# Nanobody variants against a Mycobacteriaceae ANTAR domain-containing protein

The target was an ANTAR domain-containing protein from Mycobacteriaceae.

Target sequence: MTTPSRREDPSSRRMIDLATGMLMGLRGCSERDAFDDLVKAVHETGIGPAALATALVHLVGGERDGVPHQTEAALVWGHLLPARVASAAVAE

Starting nanobody, numbered sequentially along the chain: QLQLVESGGGLVQAGGSMRLSCAASGSVTDDNPGWHRQAPGKQRELVAAILDRRTNYDDSVKGRFTISRDNTKNTVYLQMNSLKVEDTAVYYCARRVEGGGAKLYWGQGTQVTVSS

Predicted structure:
Amino acid sequence: MTTPSRREDPSSRRMIDLATGMLMGLRGCSERDAFDDLVKAVHETGIGPAALATALVHLVGGERDGVPHQTEAALVWGHLLPARVASAAVAE
Amino acid sequence: QLQLVESGGGLVQAGGSMRLSCAASGSVTDDNPGWHRQAPGKQRELVAAILDRRTNYDDSVKGRFTISRDNTKNTVYLQMNSLKVEDTAVYYCARRVEGGGAKLYWGQGTQVTVSS
Repeated sequence: MTTPSRREDPSSRRMIDLATGMLMGLRGCSERDAFDDLVKAVHETGIGPAALATALVHLVGGERDGVPHQTEAALVWGHLLPARVASAAVAE
Repeated sequence: QLQLVESGGGLVQAGGSMRLSCAASGSVTDDNPGWHRQAPGKQRELVAAILDRRTNYDDSVKGRFTISRDNTKNTVYLQMNSLKVEDTAVYYCARRVEGGGAKLYWGQGTQVTVSS
């Protein structure tokens, strides 16, 4: 079995990109402002960027699949979400 | 287990330049290093960070400050140009260990004082 030599952790980058795009939509802001929002949240919560981005992506999508930090993502960005998505985060 | 050593601070005249360094001892896998600052009587604020090979800057420093790193030395830098009196603060390096959800580790801080 041969692993491609250029395989990075693309799921981390994909989640960061998705989260940035979602924040653009939720805030009505530029990609740069959304990225800056994500970076600030990472530093304020202390949660790693891929983990926090993944939590936001799942929170927005309303899907649970055992992703940690959903409560923390809801505390940071819950005020931006439709009521039905925010209720799903609190149902815990 | 992670030790951060900040250096490069001090006194500089307005308009001058200064470079801060944050060397890490031991094993690091941080992919989100950053610099914060805290001016007297104010809350600590993020100044610059790297995430996913992209840089982030506070609006007040854009175009004047540059964050970079040298992975061979485990060191993160903040190049500060066109310094202003309002840049006076204690500057803190913040770095993350691998493992998702890991806490940010902070340096002890280095004073930067910009005189007019």

All structures and binding effects described here were predicted by computation, and none was measured in an experiment.

## Step 1: E98R

The swap E98R, in the binder's CDR3, was predicted to be harmless. Neither glutamate nor arginine kept a lasting contact with the target, which probably explains why reversing the charge mattered so little. The starting design remained the reference, the best design so far and the basis for the next swap.

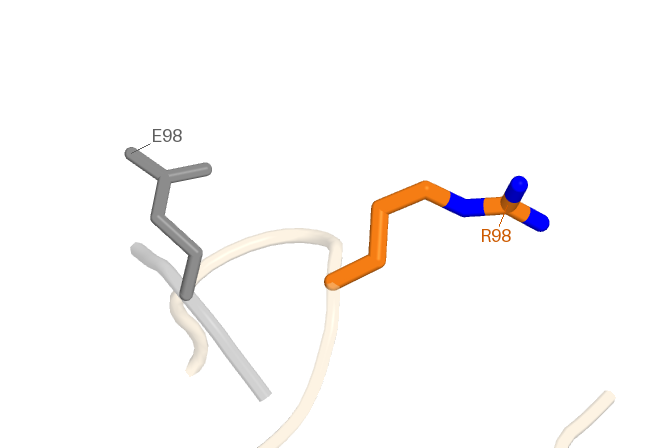
E98R is shown with the old binder laid onto the new pose, the old side chain gray and the new one orange; target residues, blue in close-ups, are too distant to appear. The close-ups each come from a single predicted structure, whose polar contacts are dashed; a bond that most other predictions lack is treated as absent in the text.

## Step 2: L104K

With L104K, also in CDR3, computed binding went down sharply, and the swap was discarded. Leu104 had rested against the target's His43 and Gly46, whereas the lysine variant could not be placed reliably on the target. Burying a charge where a nonpolar side chain had fitted was a plausible cause.

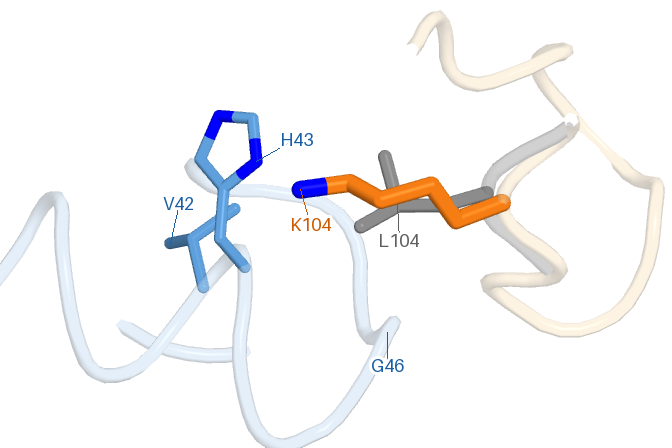
The L104K variant is laid onto the earlier design's pose, beside target Val42, His43 and Gly46.

## Step 3: N56Y

The CDR2 swap N56Y improved the modelled interface and gave a new reference. Asn56 had hydrogen-bonded to target Asp36 and touched Val39. Tyrosine gave up that bond but lay across Asp36, Val39 and Lys40, suggesting that broader coverage of the helix repaid the loss. The binder's Asn32 and Asp52 also gained contact with target Val42 and Ile16, respectively.

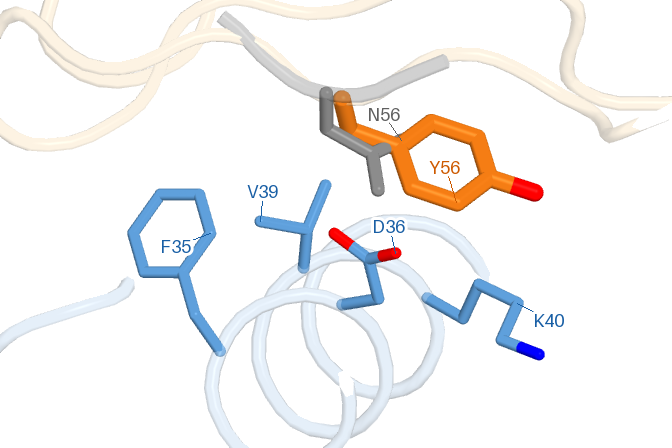
N56Y is shown with target Phe35, Asp36, Val39 and Lys40.

## Step 4: T29D

T29D, in CDR1, left computed binding about level and was not kept. Thr29 had touched Ser5 near the target's N-terminus, while aspartate hydrogen-bonded to the backbone of neighboring Arg6. One peripheral contact seemed to have replaced another of similar worth.

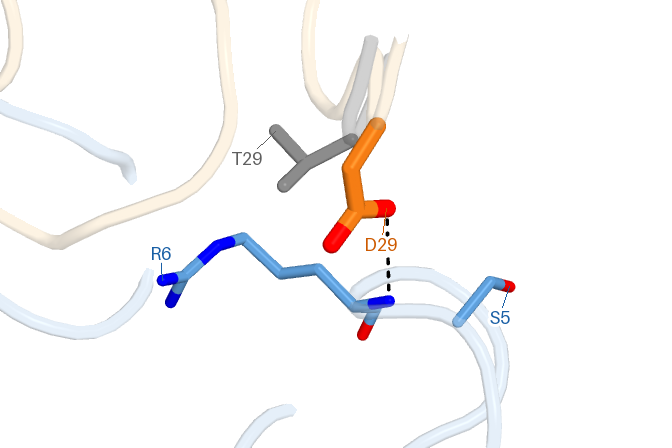
T29D is shown with target Ser5 and Arg6.

## Step 5: R54Y

The R54Y variant, altered in CDR2, underperformed severely in silico and was dropped. Arg54 had formed a salt bridge with target Glu31 and leaned on Phe35. Tyrosine still met Phe35 and hydrogen-bonded to target Arg32 and Asp36, but a neutral ring could not replace the charge pair.

The binder's Leu51 and Asp52 also lost touch with target Ile16. These losses apparently outweighed the new bonds, including a backbone link between binder Lys103 and target Gly46.

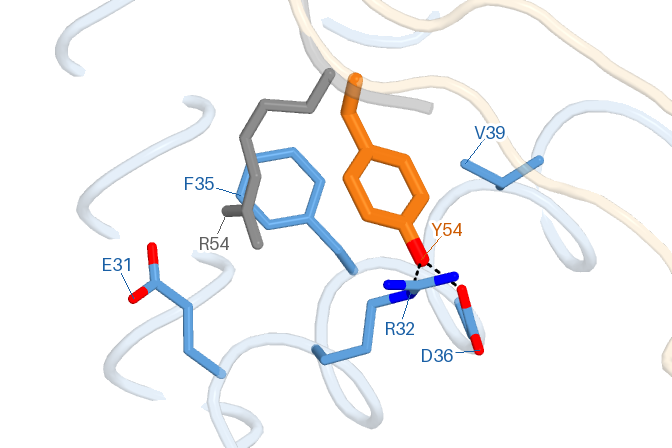
R54Y is shown with target Glu31, Arg32, Phe35, Asp36 and Val39.

## Step 6: R54K

R54K was predicted to be harmful, so Arg54 stayed. Lysine preserved both the salt bridge to target Glu31 and the contact with Phe35, yet binder Leu51 and Asp52 again parted from target Ile16. The penalty was smaller than with tyrosine, suggesting that positive charge supplied part of arginine's value and that its reach or flat guanidinium group supplied more.

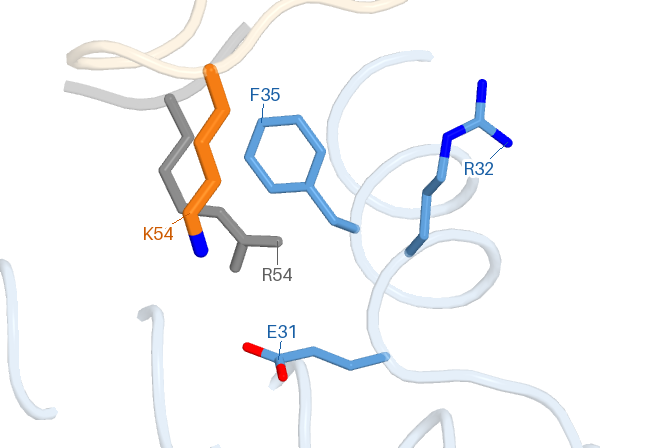
R54K is shown with target Glu31, Arg32 and Phe35.

## Step 7: L51M

Computed binding went up with L51M, in CDR2, and the swap joined N56Y in the reference. Leu51 had occupied a hydrophobic patch formed by target Ile16, Phe35, Val39, Val42 and Pro49. Methionine kept Phe35, Val39 and Pro49, gave up the others and reached Leu38. Its flexible, unbranched chain may have fitted the patch more comfortably, even though binder Leu104 lost contact with target His43.

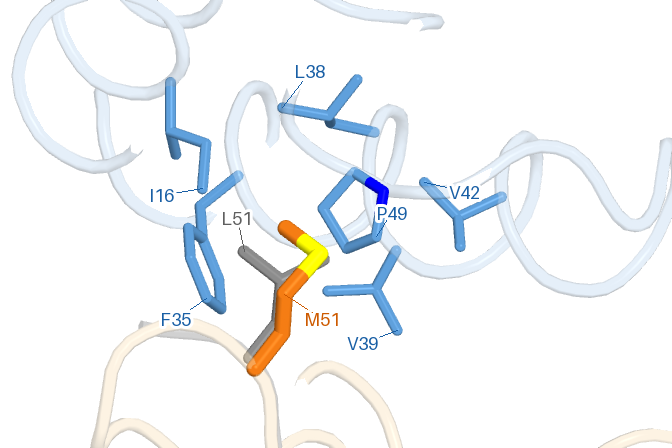
L51M is shown with target Ile16, Phe35, Leu38, Val39, Val42 and Pro49.

## Step 8: Y56S

Y56S performed about as well as the reference in silico and was not adopted. Serine lost tyrosine's contact with target Lys40, but still touched Val39 and hydrogen-bonded to Asp36. Compensation may also have come from elsewhere: binder Lys62 formed a salt bridge with target Asp36, and binder Asp52 settled against target Arg13.

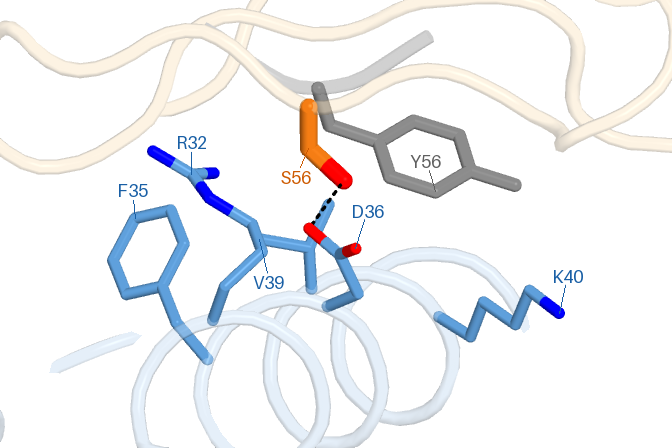
Y56S is shown with target Arg32, Phe35, Asp36, Val39 and Lys40.

## Step 9: Y56N

The modelled interface deteriorated with the reversion Y56N, and Tyr56 was retained. Asparagine recovered its hydrogen bond to target Asp36 and touched Val39, but both it and binder Leu46 lost contact with target Lys40. This agreed with step 3. Serine, however, had made the same direct contacts without penalty, so those contacts alone did not explain the result.

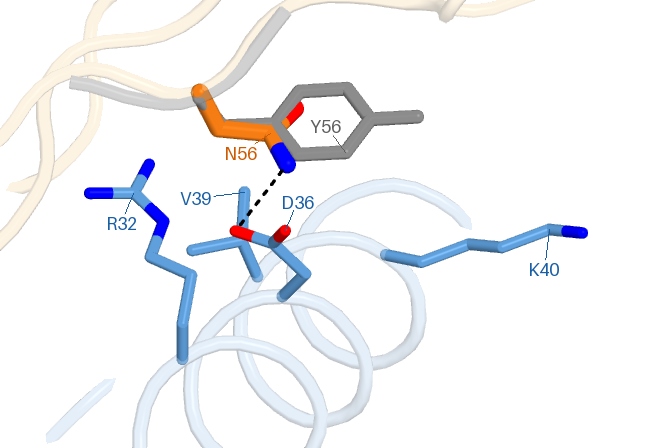
Y56N is shown with target Arg32, Asp36, Val39 and Lys40.

## Step 10: R96L

The CDR3 swap R96L was predicted to be harmless, and the reference stood. Arg96 had hydrogen-bonded to the backbone of Gly46 and Ile47 in a target loop and touched Gly48. Leucine lay against the same residues without those bonds, apparently an even trade.

Elsewhere, binder Asp52 gained contact with target Phe35. Binder Asp31 left target Pro49, and binder Asn32 lost its contacts with target Val42 and His43.

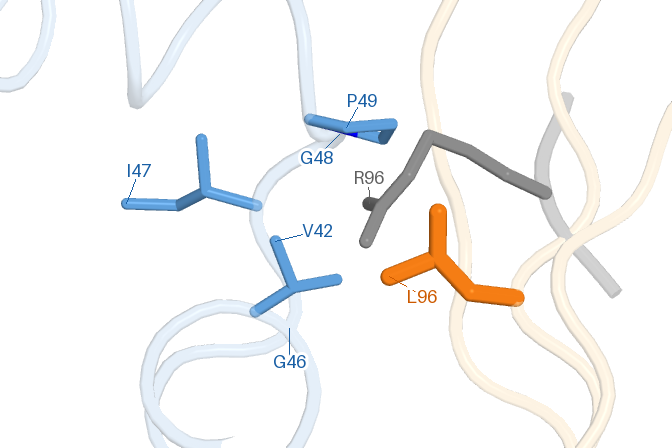
R96L is shown with target Val42, Gly46, Ile47, Gly48 and Pro49.

## Step 11: R96I

R96I outperformed the reference in silico and was carried forward. Isoleucine also gave up arginine's hydrogen bonds, but nestled against target Val42 and His43 as well as Gly46 and Ile47. Binder Glu98 now met target Gly48 and Ala50 and hydrogen-bonded to the Ala50 backbone.

Binder Asp31 and Asn32 lost the same contacts as in step 10. Since leucine had brought no gain, the benefit probably depended on isoleucine's shape, which branches closer to the backbone.

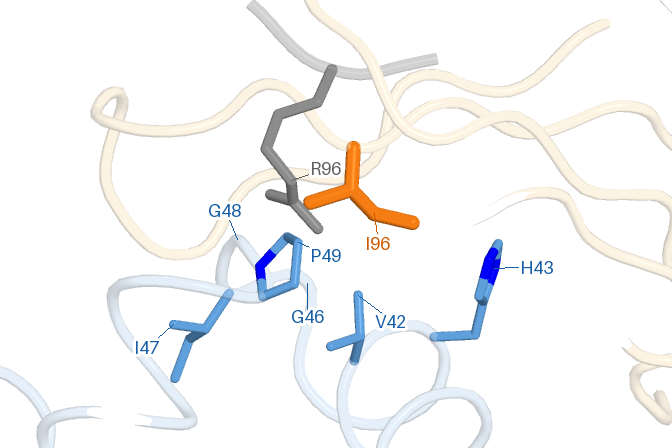
R96I is shown with target Val42, His43 and Gly46 through Pro49.

## Step 12: Y56V

Computed binding barely moved with Y56V, so tyrosine remained. Valine kept the contacts with target Asp36 and Val39 and exchanged Lys40 for Phe35. A small nonpolar side chain thus seemed able to cover this part of the helix adequately without an aromatic ring.

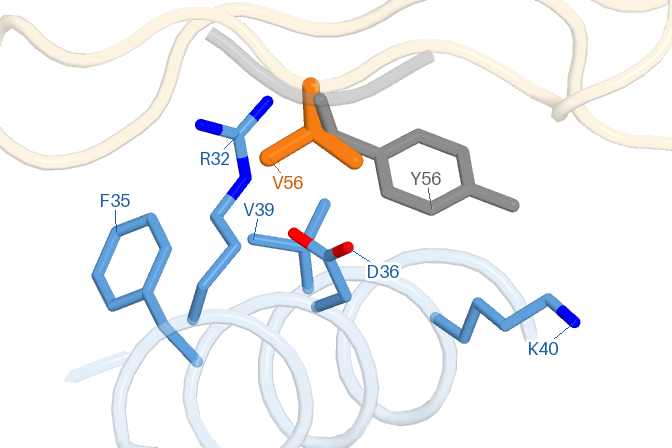
Y56V is shown with target Arg32, Phe35, Asp36, Val39 and Lys40.

## Step 13: I96M

I96M was predicted to be harmful and was set aside. Methionine touched only target Gly48, abandoning isoleucine's contacts with Val42, His43, Gly46 and Ile47. Binder Glu98 also lost its hold on target Gly48 and Ala50. The flexible chain that suited position 51 appeared to fit this site poorly.

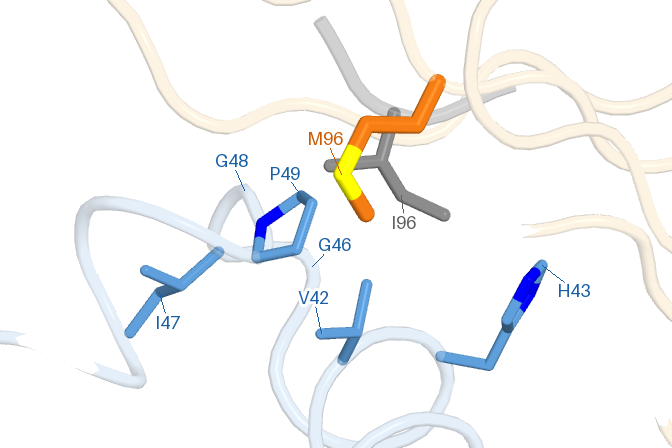
I96M is shown with target Val42, His43 and Gly46 through Pro49.

## Step 14: Y56R

With Y56R, computed binding went down, and the reference was unchanged. Arginine covered target Asp36, Val39 and Lys40 as tyrosine had, and added a salt bridge to Asp36. However, its charge sat close to that of Lys40, and repulsion may have offset the benefit. Backbone hydrogen bonds from binder Thr55 to target Arg32 and from binder Lys103 to target Gly46 also disappeared, although binder Arg54 was relieved of its proximity to the like-charged Arg32.

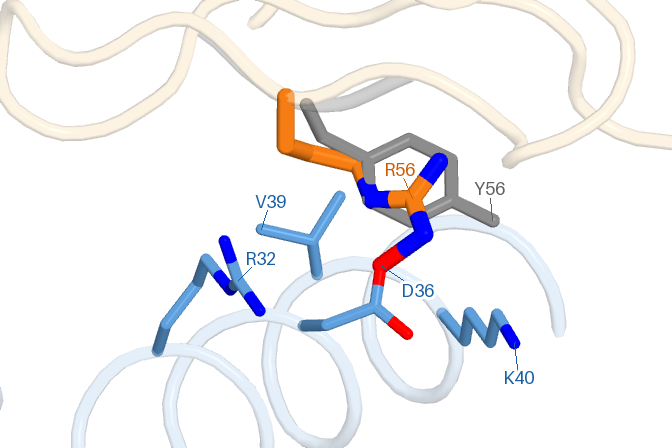
Y56R is shown with target Arg32, Asp36, Val39 and Lys40.

## Step 15: G34K

The CDR1 swap G34K was predicted to be very harmful and was rejected. Gly34 had only grazed target His43, and the lysine variant gave no dependable binding arrangement. Glycine's value may have lain in the room it left for the histidine, room that a long, charged side chain would take away.

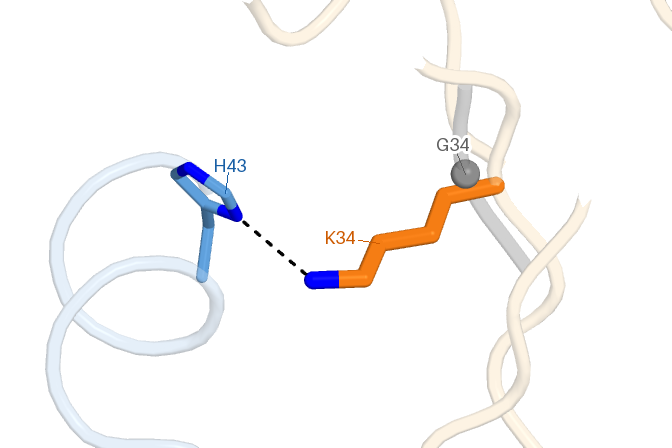
G34K is shown with target His43.

## Step 16: G34D

G34D underperformed in silico, leaving Gly34 in place. Unlike glycine, aspartate pressed against target His43 and hydrogen-bonded to it. In exchange, binder His36 lost its own hydrogen bond to that histidine, binder Ala49 stopped touching it, and binder Leu46 parted from target Lys40. Together with step 15, this suggested that an added side chain disturbed the existing fit around His43.

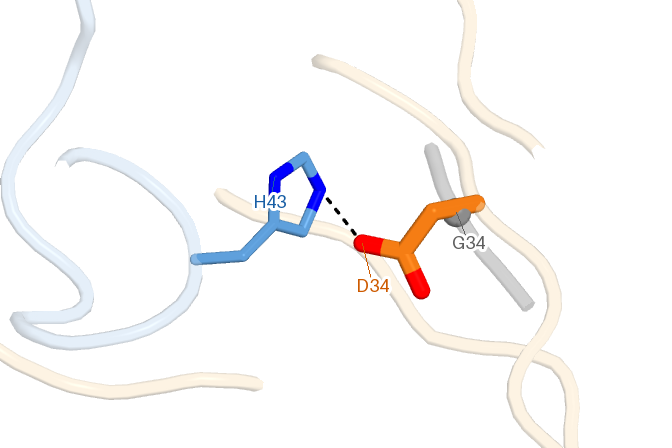
G34D is shown with target His43.

## Step 17: I96F

The modelled interface deteriorated with I96F, which was not kept. Phenylalanine retained contact with target Val42, Gly46 and Ile47, but traded His43 for Gly48. Binder Glu98 lost its contact with Gly48 and its bond to the target's Ala50 backbone, and binder Met51 lost a contact with Val42 present in this reference. The ring may have been too bulky for its neighbors to keep their places.

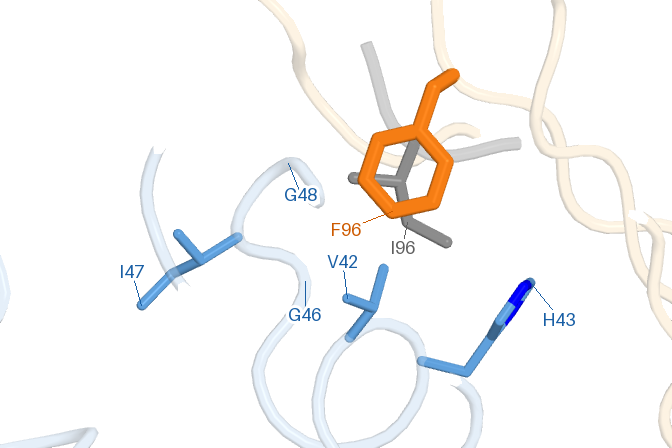
I96F is shown with target Val42, His43, Gly46, Ile47 and Gly48.

## Step 18: A102S

A102S, in CDR3, was predicted to be harmless but was not taken forward. Ala102 had only brushed target Thr45, Gly46, Ile47 and His69. Serine sat against Ile47 and hydrogen-bonded to the target's Gly48 backbone, while the backbone bond between binder Lys103 and target Gly46 was lost. Gain and loss probably cancelled.

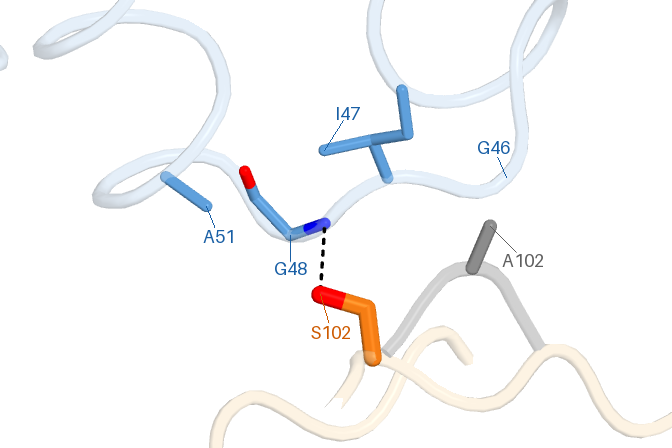
A102S is shown with the old binder laid onto the new pose, beside target Gly46, Ile47, Gly48 and Ala51.

## Step 19: N32M

Computed binding fell steeply with the CDR1 swap N32M, and Asn32 was retained. Both side chains touched target Pro49, so the direct contact did not explain the fall. Binder Ile96 lost contact with target Ile47, and binder Lys103 lost its backbone bond to target Gly46, hinting that the longer side chain unsettled CDR3.

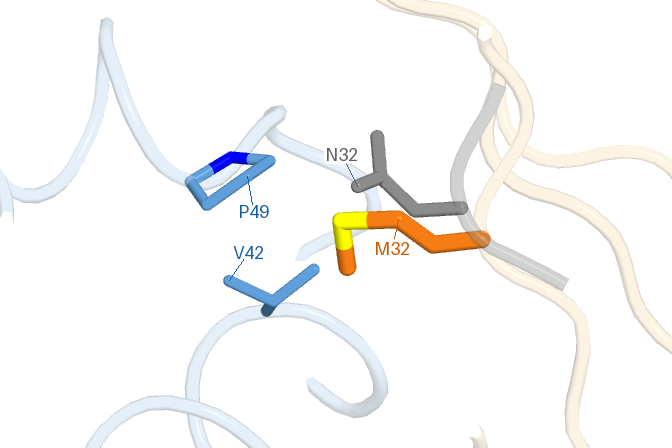
N32M is shown with target Val42 and Pro49.

## The resulting design

The best design was the reference established in step 11, L51M/N56Y/R96I. It far outperformed the starting nanobody in silico, and its interface was predicted with confidence.

Final sequence: QLQLVESGGGLVQAGGSMRLSCAASGSVTDDNPGWHRQAPGKQRELVAAIMDRRTYYDDSVKGRFTISRDNTKNTVYLQMNSLKVEDTAVYYCARIVEGGGAKLYWGQGTQVTVSS

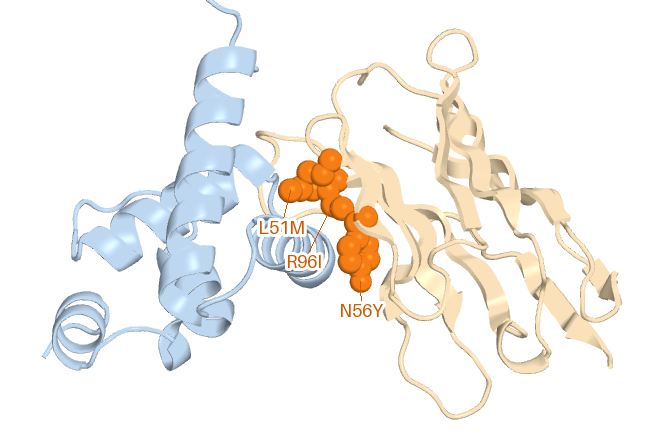
The whole final complex is shown with the target pale blue, the binder pale orange and the side chains that differ from the start as orange spheres.

## What this target wants from a binder

The predictions favored a binder that covered the target helix from Glu31 to His43 and the loop that followed. In CDR2, they favored flexible, nonpolar Met51 on the target's hydrophobic patch around Phe35, Leu38 and Val39, and Arg54 opposite target Glu31, where even lysine fell short. Binder Asp52, which was never varied, paired with target Arg13. Position 56 was more tolerant: tyrosine, valine and serine performed similarly, while asparagine and arginine did less well.

At the target loop, the preference was for compact, branched Ile96, accompanied by hydrogen bonds from binder Glu98 and Lys103 to the target backbone. Leucine, arginine, methionine and phenylalanine were all less favored at position 96. The predictions also favored keeping binder Leu104 against target Gly46, binder Asn32 beside target Pro49, and binder Gly34 where His36, Leu46 and Ala49 gathered around the target's His43.

The swaps most costly to predicted binding were lysine at position 34 or 104, methionine at 32 and tyrosine at 54. An added hydrogen bond or salt bridge was no assurance of improvement when neighboring contacts were lost along the way.